The target is a bacterial phage head-tail joining protein domain-containing protein, or possibly one domain of it: MPDLLQTGSDWLADQLKTHASRQVVYRRGALQVAVQATVGRTLLKLDDGYGGVRMEWTDRDFLIQAADLVLGSTPTLPERGDLIRETQGAKTFVYEVMAPGKEPPWRWSDVFRKVLRIHTKQVGIE

The starting binder is a nanobody, numbered sequentially rather than by an antibody scheme: QVQLVESGGGLVQPGGSLRLSCVASGFTSDDYLSNWFRQAPGKEREFVAGVSSFNGRTYYADSVKGRFTVSRDDAKNTVYLQMNSLKPEDTGVYYCKRAFFDLPNALWGQGTQVTVSS

Co-folded model of the target and the binder:
């Protein structure tokens, strides 16, 4: 029984990963790299400017293998202001890596520190 | 606040060795990527070598593989660049850059001069 439940759960995870992954272009200045990404969102806890807090969803999180993020042969971690471009048909959506307040621009998505979860806001469509 | 300070540069003969240090002061996360860059006069800054704390991997530009070694001493918050078999082409200002998990932008040191000349 545990093996059957585990096998069913693994199959579903594989289906989501296969169908949710897409190629995006990570860009910093003139350098770019095409990487596979899955997507999500993160609810951020931000300062409201009056001593309280407000909650705000990221527009899009990109989950990218840390080992794939190499710009011009340079291993790279996300920084505020980097861009991620996702093309869907004739449109290209442009996202900017964000680090509002005390929130980091990315988090580990997994306990083995292999997958970056990168927090972004949509800044344009081309 | 976190600062990076490079040291260990100097004048050395071709074939000689130098060890550069990059010390981080002010405590931050143990998750970081530390890269060495260099810039020769009239040229753009180029990647030399790097190390990541989270997977232990080291990275080298083709021009320095086999001659340079990057290493870390986390007890001293220091990353080293051991430079052996130095060539005149290695001359330049060497910069330490470190990206931390908990900081929105990477930090740069002020640089240390390395001159390889007869």
């Amino acid at each position: 029984m545990p093996d059957l439940l585990q096998t069913g759960s693994d199959w579903l995870a594989d289906q989501l990963k296969t169908h949710a992954s897409r190629q995006v272009v990570y860009r910093r200045g003139a350098l770019q790299v095409a990487v596979q990404a899955t997507v999500g969102r993160t609810l951020l806890k931000l300062d409201d400017g009056y001593g309280g807090v407000r909650m705000e969803w990221t527009d899009r999180d990109f989950l990218i293998q840390a080992a794939d993020l190499v710009l011009g042969s340079t291993p790279t971690l996300p920084e505020r202001g980097d861009l991620i471009r996702e093309t869907q048909g004739a449109k290209t959506f442009v996202y900017e890596v964000m680090a509002p307040g005390k929130e980091p621009p990315w988090r580990w998505s997994d306990v083995f520190r292999k997958v970056l979860r990168i927090h972004t806001k949509q800044v344009g469509i081309e | 606040q976190v600062q990076l300070v490079e040291s260990g540069g100097g004048l050395v003969q071709p074939g000689g060795s130098l060890r550069l240090s990059c010390v981080a002061s002010g405590f931050t996360s143990d998750d970081y990527l530390s890269n060495w860059f260099r810039q020769a006069p009239g040229k753009e800054r180029e990647f030399v070598a790097g190390v990541s704390s989270f997977n232990g991997r080291t990275y080298y530009a083709d021009s320095v593989k086999g001659r340079f070694t990057v290493s870390r001493d986390d007890a001293k918050n220091t990353v080293y660049l051991q430079m052996n078999s130095l060539k005149p082409e290695d001359t330049g200002v060497y910069y330490c850059k470190r990206a931390f998990f908990d900081l929105p932008n990477a930090l740069w040191g002020q640089g240390t001069q390395v001159t390889v000349s007869s």

The site is mostly loop, with some strand. Target residues T74 to L77 meet binder L33, N35, F37, F47, Y59 and A99. Binder D31 and F54 reach target W108 and R113, while CDR3 engages target E79, R80, P104, W106 and R107. Both chains have an A99 and a P104, and swaps always refer to the binder. All structures and binding changes here are computational predictions, not laboratory observations.

The first candidate makes three CDR1 swaps, D31Y, Y32R and L33F, and predicted binding is sharply reduced. In the parent, meaning the best design so far, D31 hydrogen-bonds to target W108 and forms a salt bridge with R113. Binder Y32 grazes target L77, and L33 rests against target P75, T76 and L77. The candidate cannot be placed reliably on the target. Lost charge pairing or added bulk could be responsible.

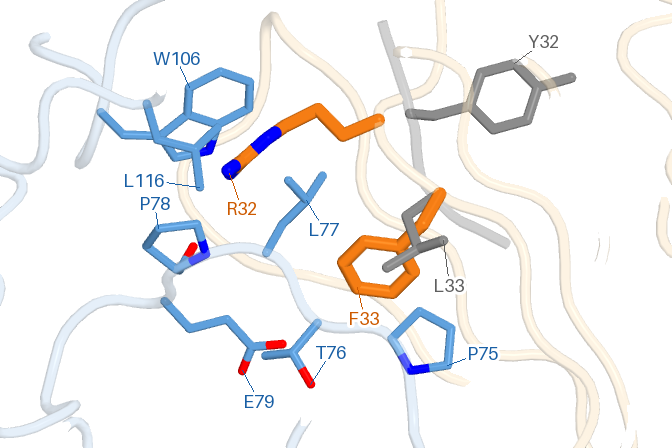
L33F and Y32R laid onto the parent's pose near target P75, T76 and L77, with old side chains gray, new ones orange and target residues blue. Dashes in these pictures mark polar contacts in a single prediction; the text counts only contacts that most of the models share.

A99S, F101L and A106G, all in CDR3, give a better predicted binder. Serine keeps alanine's contact with target L77, and position 106 still only brushes target E79. Leucine holds target P104 and W106 but gives up R107. Elsewhere, binder D31 gains packing against target R113, and binder P104 against target P105. The loop may settle more comfortably, though no single swap can be credited. All three are carried forward.

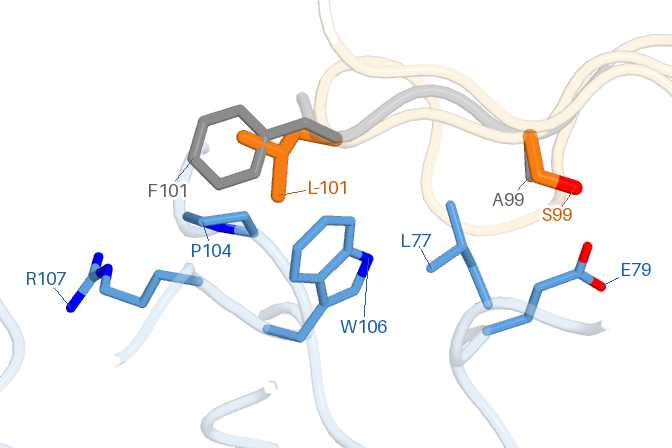
F101L and A99S with target L77, E79, P104, W106 and R107.

With Y59G, L101P and P104A, computed binding goes down steeply, and no dependable complex emerges. The parent's Y59 covers target P75, and its L101 meets target P104 and W106. Binder P104 makes a backbone-to-backbone hydrogen bond with target R80 and lies against R80, A99 and P105. Glycine strips away a ring, and relocating a proline may reshape CDR3.

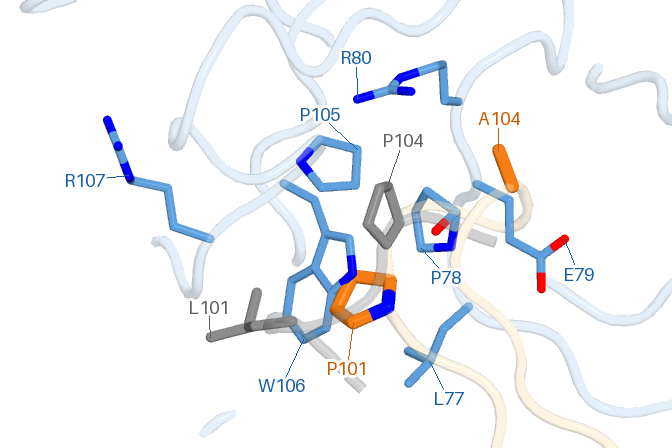
P104A and L101P laid onto the parent's pose near target R80, P105 and W106.

N105E is predicted to weaken binding greatly. In this parent the CDR3 asparagine only skims target E79 and R80. Glutamate lies against E79, acid beside acid. Binder P104 loses its hydrogen bond and packing with target R80, and S99 leaves target L77, although binder R57 picks up target A67. The longer acidic side chain appears to push the loop out of place.

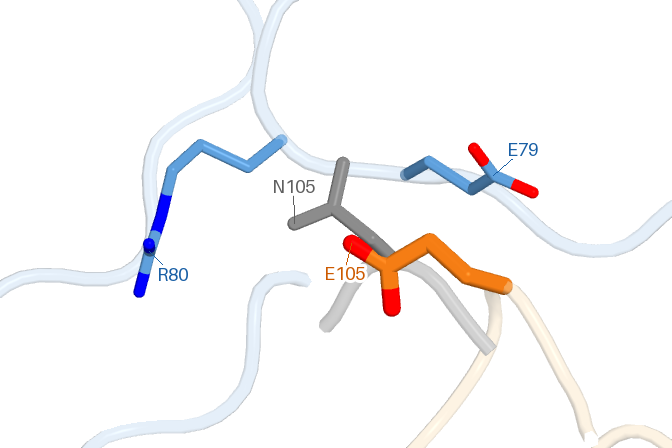
N105E beside target E79 and R80.

The CDR1 swap L33M ranks far lower than the parent. Methionine keeps target P75 and L77 but loses T76, while binder S99 gains a hydrogen bond to target E79. Both side chains are hydrophobic and similar in size, so leucine's branched shape probably fits this loop better than a flexible straight chain.

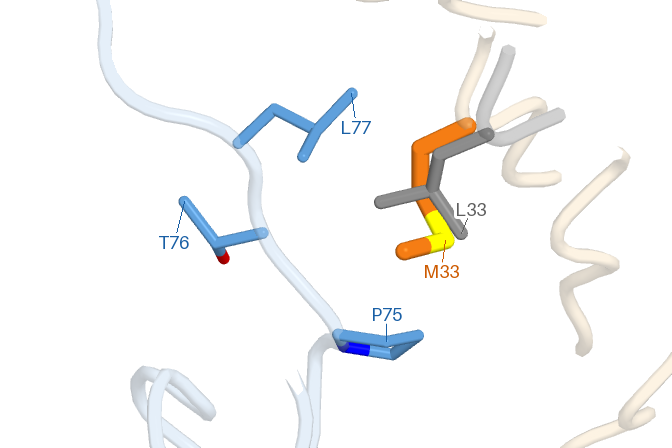
L33M against target P75, T76 and L77.

With L101R in CDR3, predicted binding is improved. Arginine retains target P104 and W106 and also reaches R107, while binder D31 loses its extra packing against target R113. A long side chain with a flat, charged tip can lie favorably along a tryptophan, which may help here. The contacts alone do not explain the gain, since the original phenylalanine touches the same residues. R101 joins S99 and G106 in the new parent.

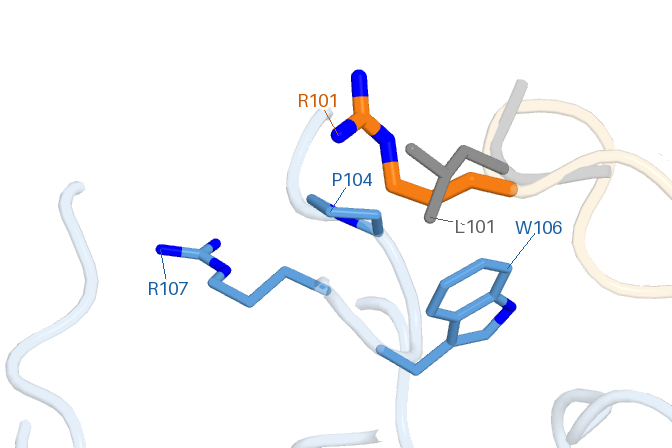
L101R with target P104, W106 and R107.

Combining D31Y, L33Q and P104I produces a much poorer predicted binder, whose position on the target is uncertain. Tyrosine cannot replace the salt bridge to target R113, glutamine brings a polar group to target P75 and L77, and isoleucine removes the proline ring beside target R80. Any of these could contribute.

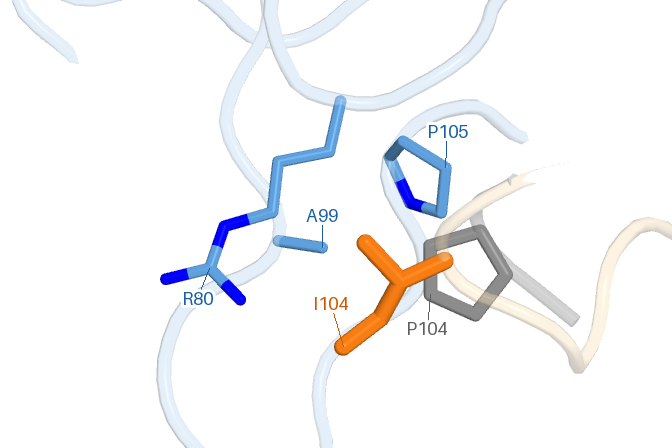
P104I with target R80, A99 and P105.

F54L, in CDR2, sends computed binding far down. The parent's phenylalanine spans target L77, W108 and R113, linking the hydrophobic loop to the patch that binder D31 holds. With leucine, no reliable binding geometry is found. Hydrophobicity alone seems insufficient, and the ring's reach and flat face probably matter.

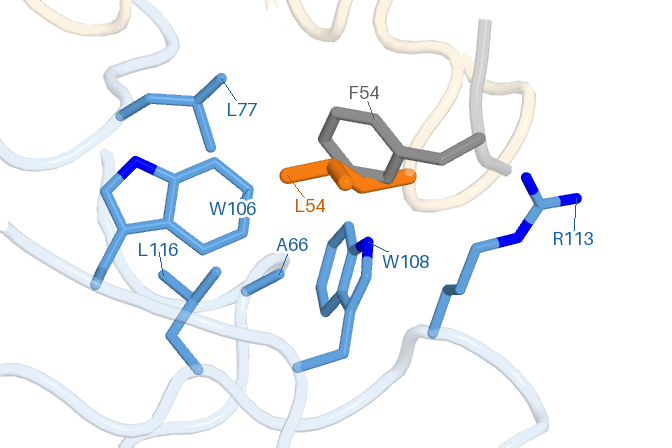
F54L laid onto the parent's pose near target L77, W108 and R113.

Predicted binding is greatly reduced by L33W. Leucine fits against target P75, T76 and L77, whereas the tryptophan candidate has no trustworthy placement. The indole is probably too large. Together with the methionine result, this suggests a position that selects for shape as well as nonpolar character.

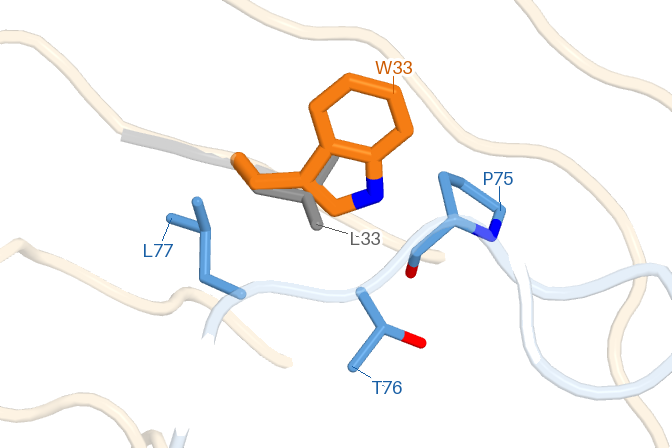
L33W laid onto the parent's pose at target P75, T76 and L77.

A candidate carrying D31N, F54H and Y59M ranks far lower, and its contacts cannot be assigned. Asparagine removes the charge that pairs with target R113, histidine offers target L77 and W108 a smaller, more polar ring, and methionine replaces the aromatic face over target P75. Changes that look modest may add up when two fall on the same patch.

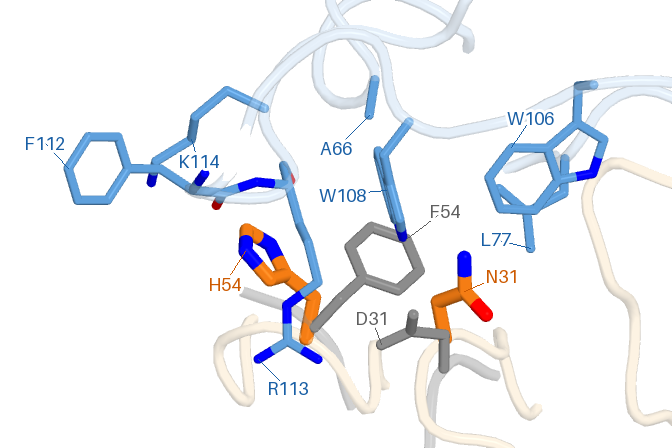
F54H and D31N laid onto the parent's pose near target L77, W108 and R113.

D30S, S99A and R101Y together are predicted to weaken binding markedly. Position 30 has no stable contact before or after, alanine still meets target L77, and tyrosine meets target P104, W106 and R107 just as arginine does. Target R113 gains packing from binder D31 and loses it from F54. These small shifts do not explain so large a drop.

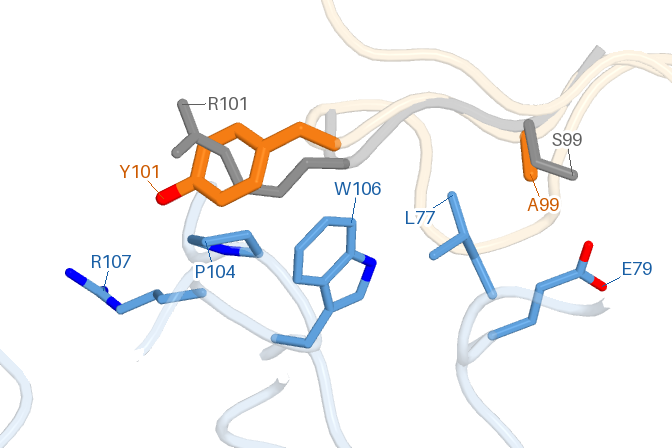
R101Y and S99A with target L77, E79, P104, W106 and R107.

On its own, S99L makes a far poorer predicted binder. Serine sits against target L77, so a leucine might seem a natural partner, yet the candidate finds no convincing fit. Alanine and serine can both make this contact, which suggests that there is room only for a small side chain.

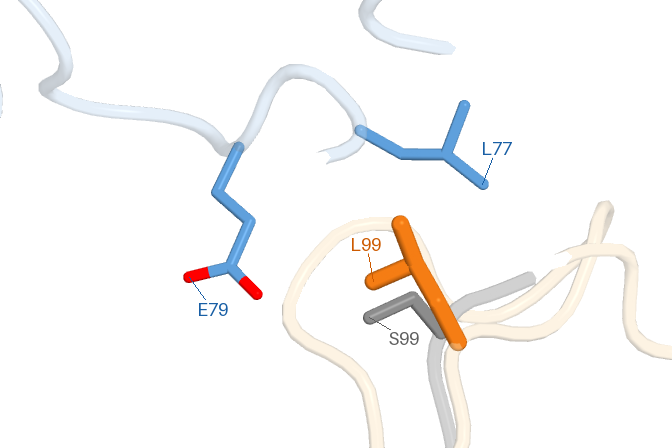
S99L laid onto the parent's pose beside target L77 and E79.

Computed binding falls heavily with S99G, P104Y and N105F, leaving the bound arrangement unresolved. In the parent, S99 touches target L77, and both P104 and N105 hydrogen-bond to the backbone of target R80. Adding glycine and removing proline may loosen CDR3, while two aromatic rings may crowd its approach.

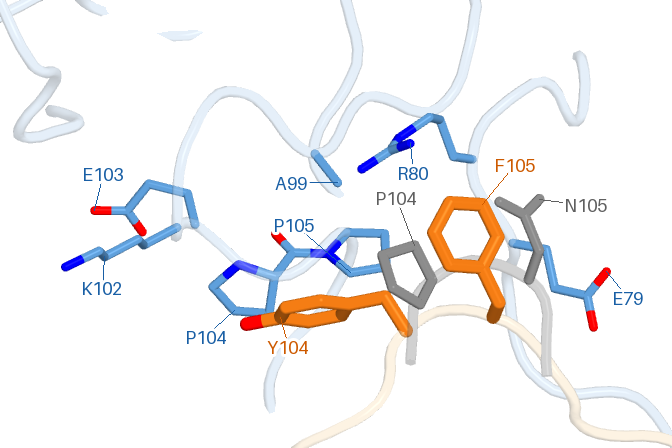
P104Y and N105F laid onto the parent's pose near target E79, R80, A99 and P105.

The CDR3 set S99A, R101F and D102G ranks far below the parent and yields no reliable complex. Two swaps restore starting residues, facing target L77 and the patch around target W106. Binder D102 has no lasting contact, so glycine there might act through loop flexibility, but its effect cannot be separated from the reversions.

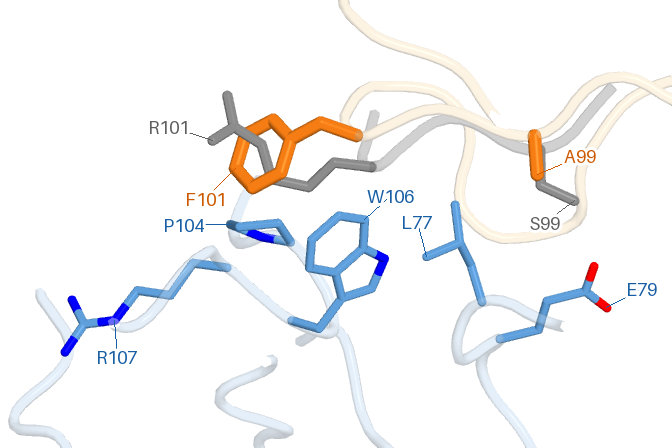
R101F and S99A with target L77, E79, P104, W106 and R107.

For N35V, R101M and P104Q, predicted binding is strongly reduced, and the new contacts are uncertain. Valine cannot make N35's hydrogen bond to the backbone of target P75. Methionine drops the charged tip from the residue beside target W106, and glutamine gives up proline's rigidity at target R80. The share of each is unknown.

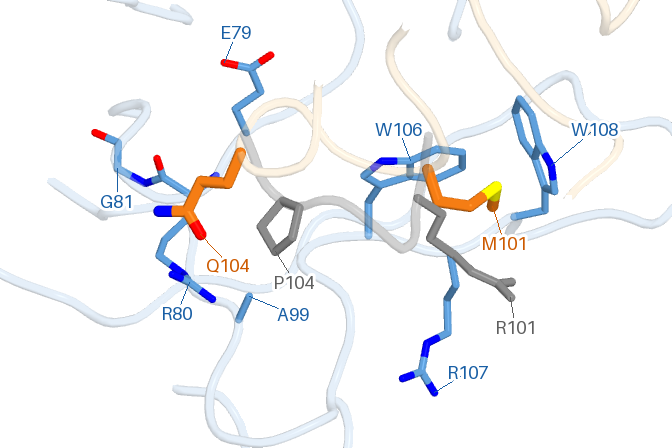
R101M and P104Q laid onto the parent's pose near target R80, A99, W106 and R107.

L33E, F54L and Y59W are predicted to weaken binding severely, with no credible placement on the target. Glutamate puts a charge where leucine meets target P75 and L77, and tryptophan enlarges the ring over P75. F54L causes a large drop by itself, so this candidate says little about the other two swaps.

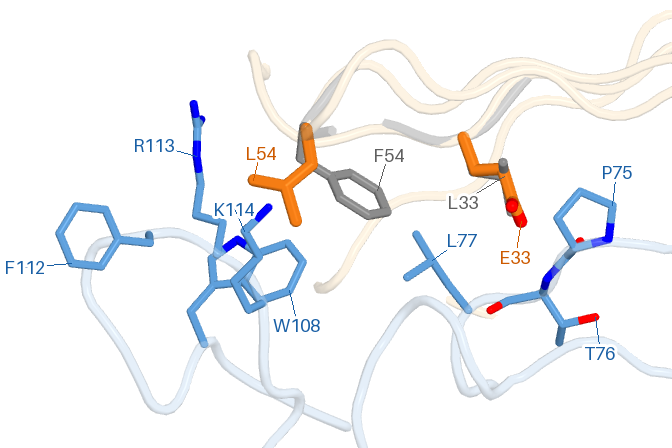
L33E and F54L laid onto the parent's pose near target P75, L77, W108 and R113.

Swapping in D31H, Y59G and P104V gives a much poorer predicted binder that lacks a well-defined complex. The acid facing target R113, the ring over target P75 and the proline against target R80 all go at once. Disturbing three parts of the interface plausibly accounts for the result.

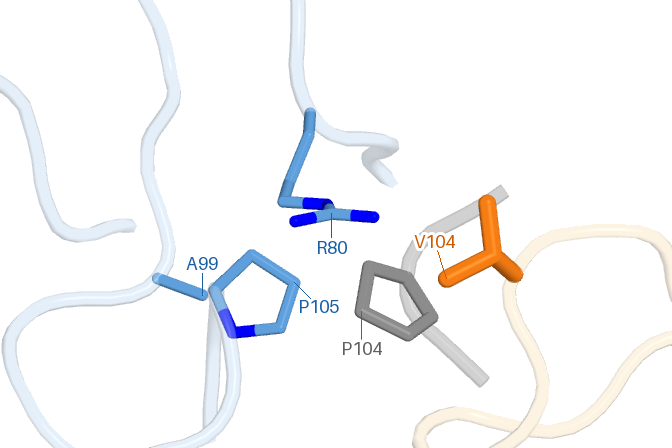
P104V with target R80, A99 and P105.

N105D leaves predicted binding essentially unchanged. Aspartate trades the hydrogen bond to the backbone of target R80 for a salt bridge with that residue. Binder S99 and the G106 backbone gain hydrogen bonds to target E79, while R101 loses target P104, and these changes seem to cancel. The contrast with glutamate points to length more than charge, although the two swaps have different parents. N105 is retained.

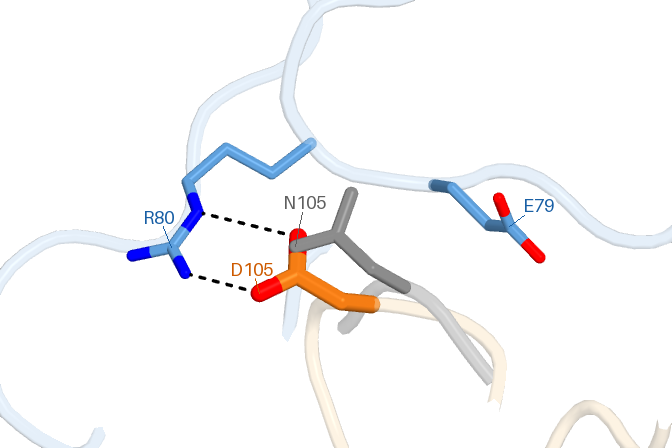
N105D beside target E79 and R80.

The best design carries A99S, F101R and A106G. It ranks higher than the start, and its interface is predicted with moderate confidence: QVQLVESGGGLVQPGGSLRLSCVASGFTSDDYLSNWFRQAPGKEREFVAGVSSFNGRTYYADSVKGRFTVSRDDAKNTVYLQMNSLKPEDTGVYYCKRSFRDLPNGLWGQGTQVTVSS

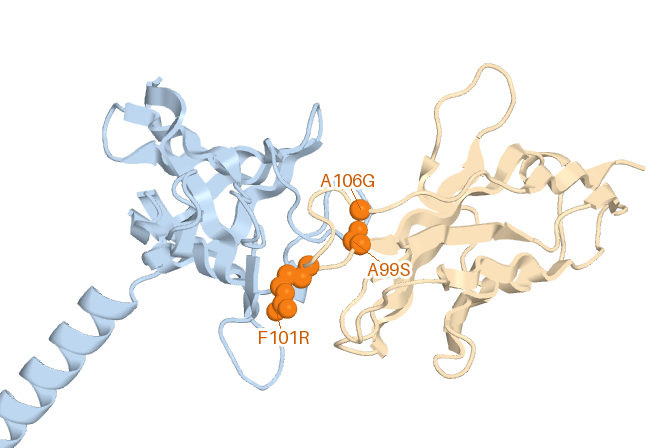
The whole final complex, with the target pale blue, the binder pale orange and the side chains that differ from the start as orange spheres.

The predictions favor a close, largely nonpolar fit around target T74 to L77. Binder L33 is central, and both methionine and tryptophan do much worse there. Binder F37, F47 and Y59 supply aromatic surfaces and N35 a hydrogen bond to the target backbone, though none is tested alone. Position 99 appears to need a small side chain such as serine. At target W108 and R113, the favored pairing is phenylalanine at binder position 54 and an acid at 31, with the evidence for D31 coming only from contacts and combined swaps.

In CDR3, the predictions prefer arginine to leucine at 101, against target P104, W106 and R107. They also favor keeping binder P104 and its backbone bond to target R80, though this proline is only ever swapped alongside other residues. Position 105 suits a short polar side chain, either asparagine or aspartate. The changes to avoid are added bulk at 33 or 99, loss of the ring at 54, glutamate at 105, and replacing several of these anchoring residues at once.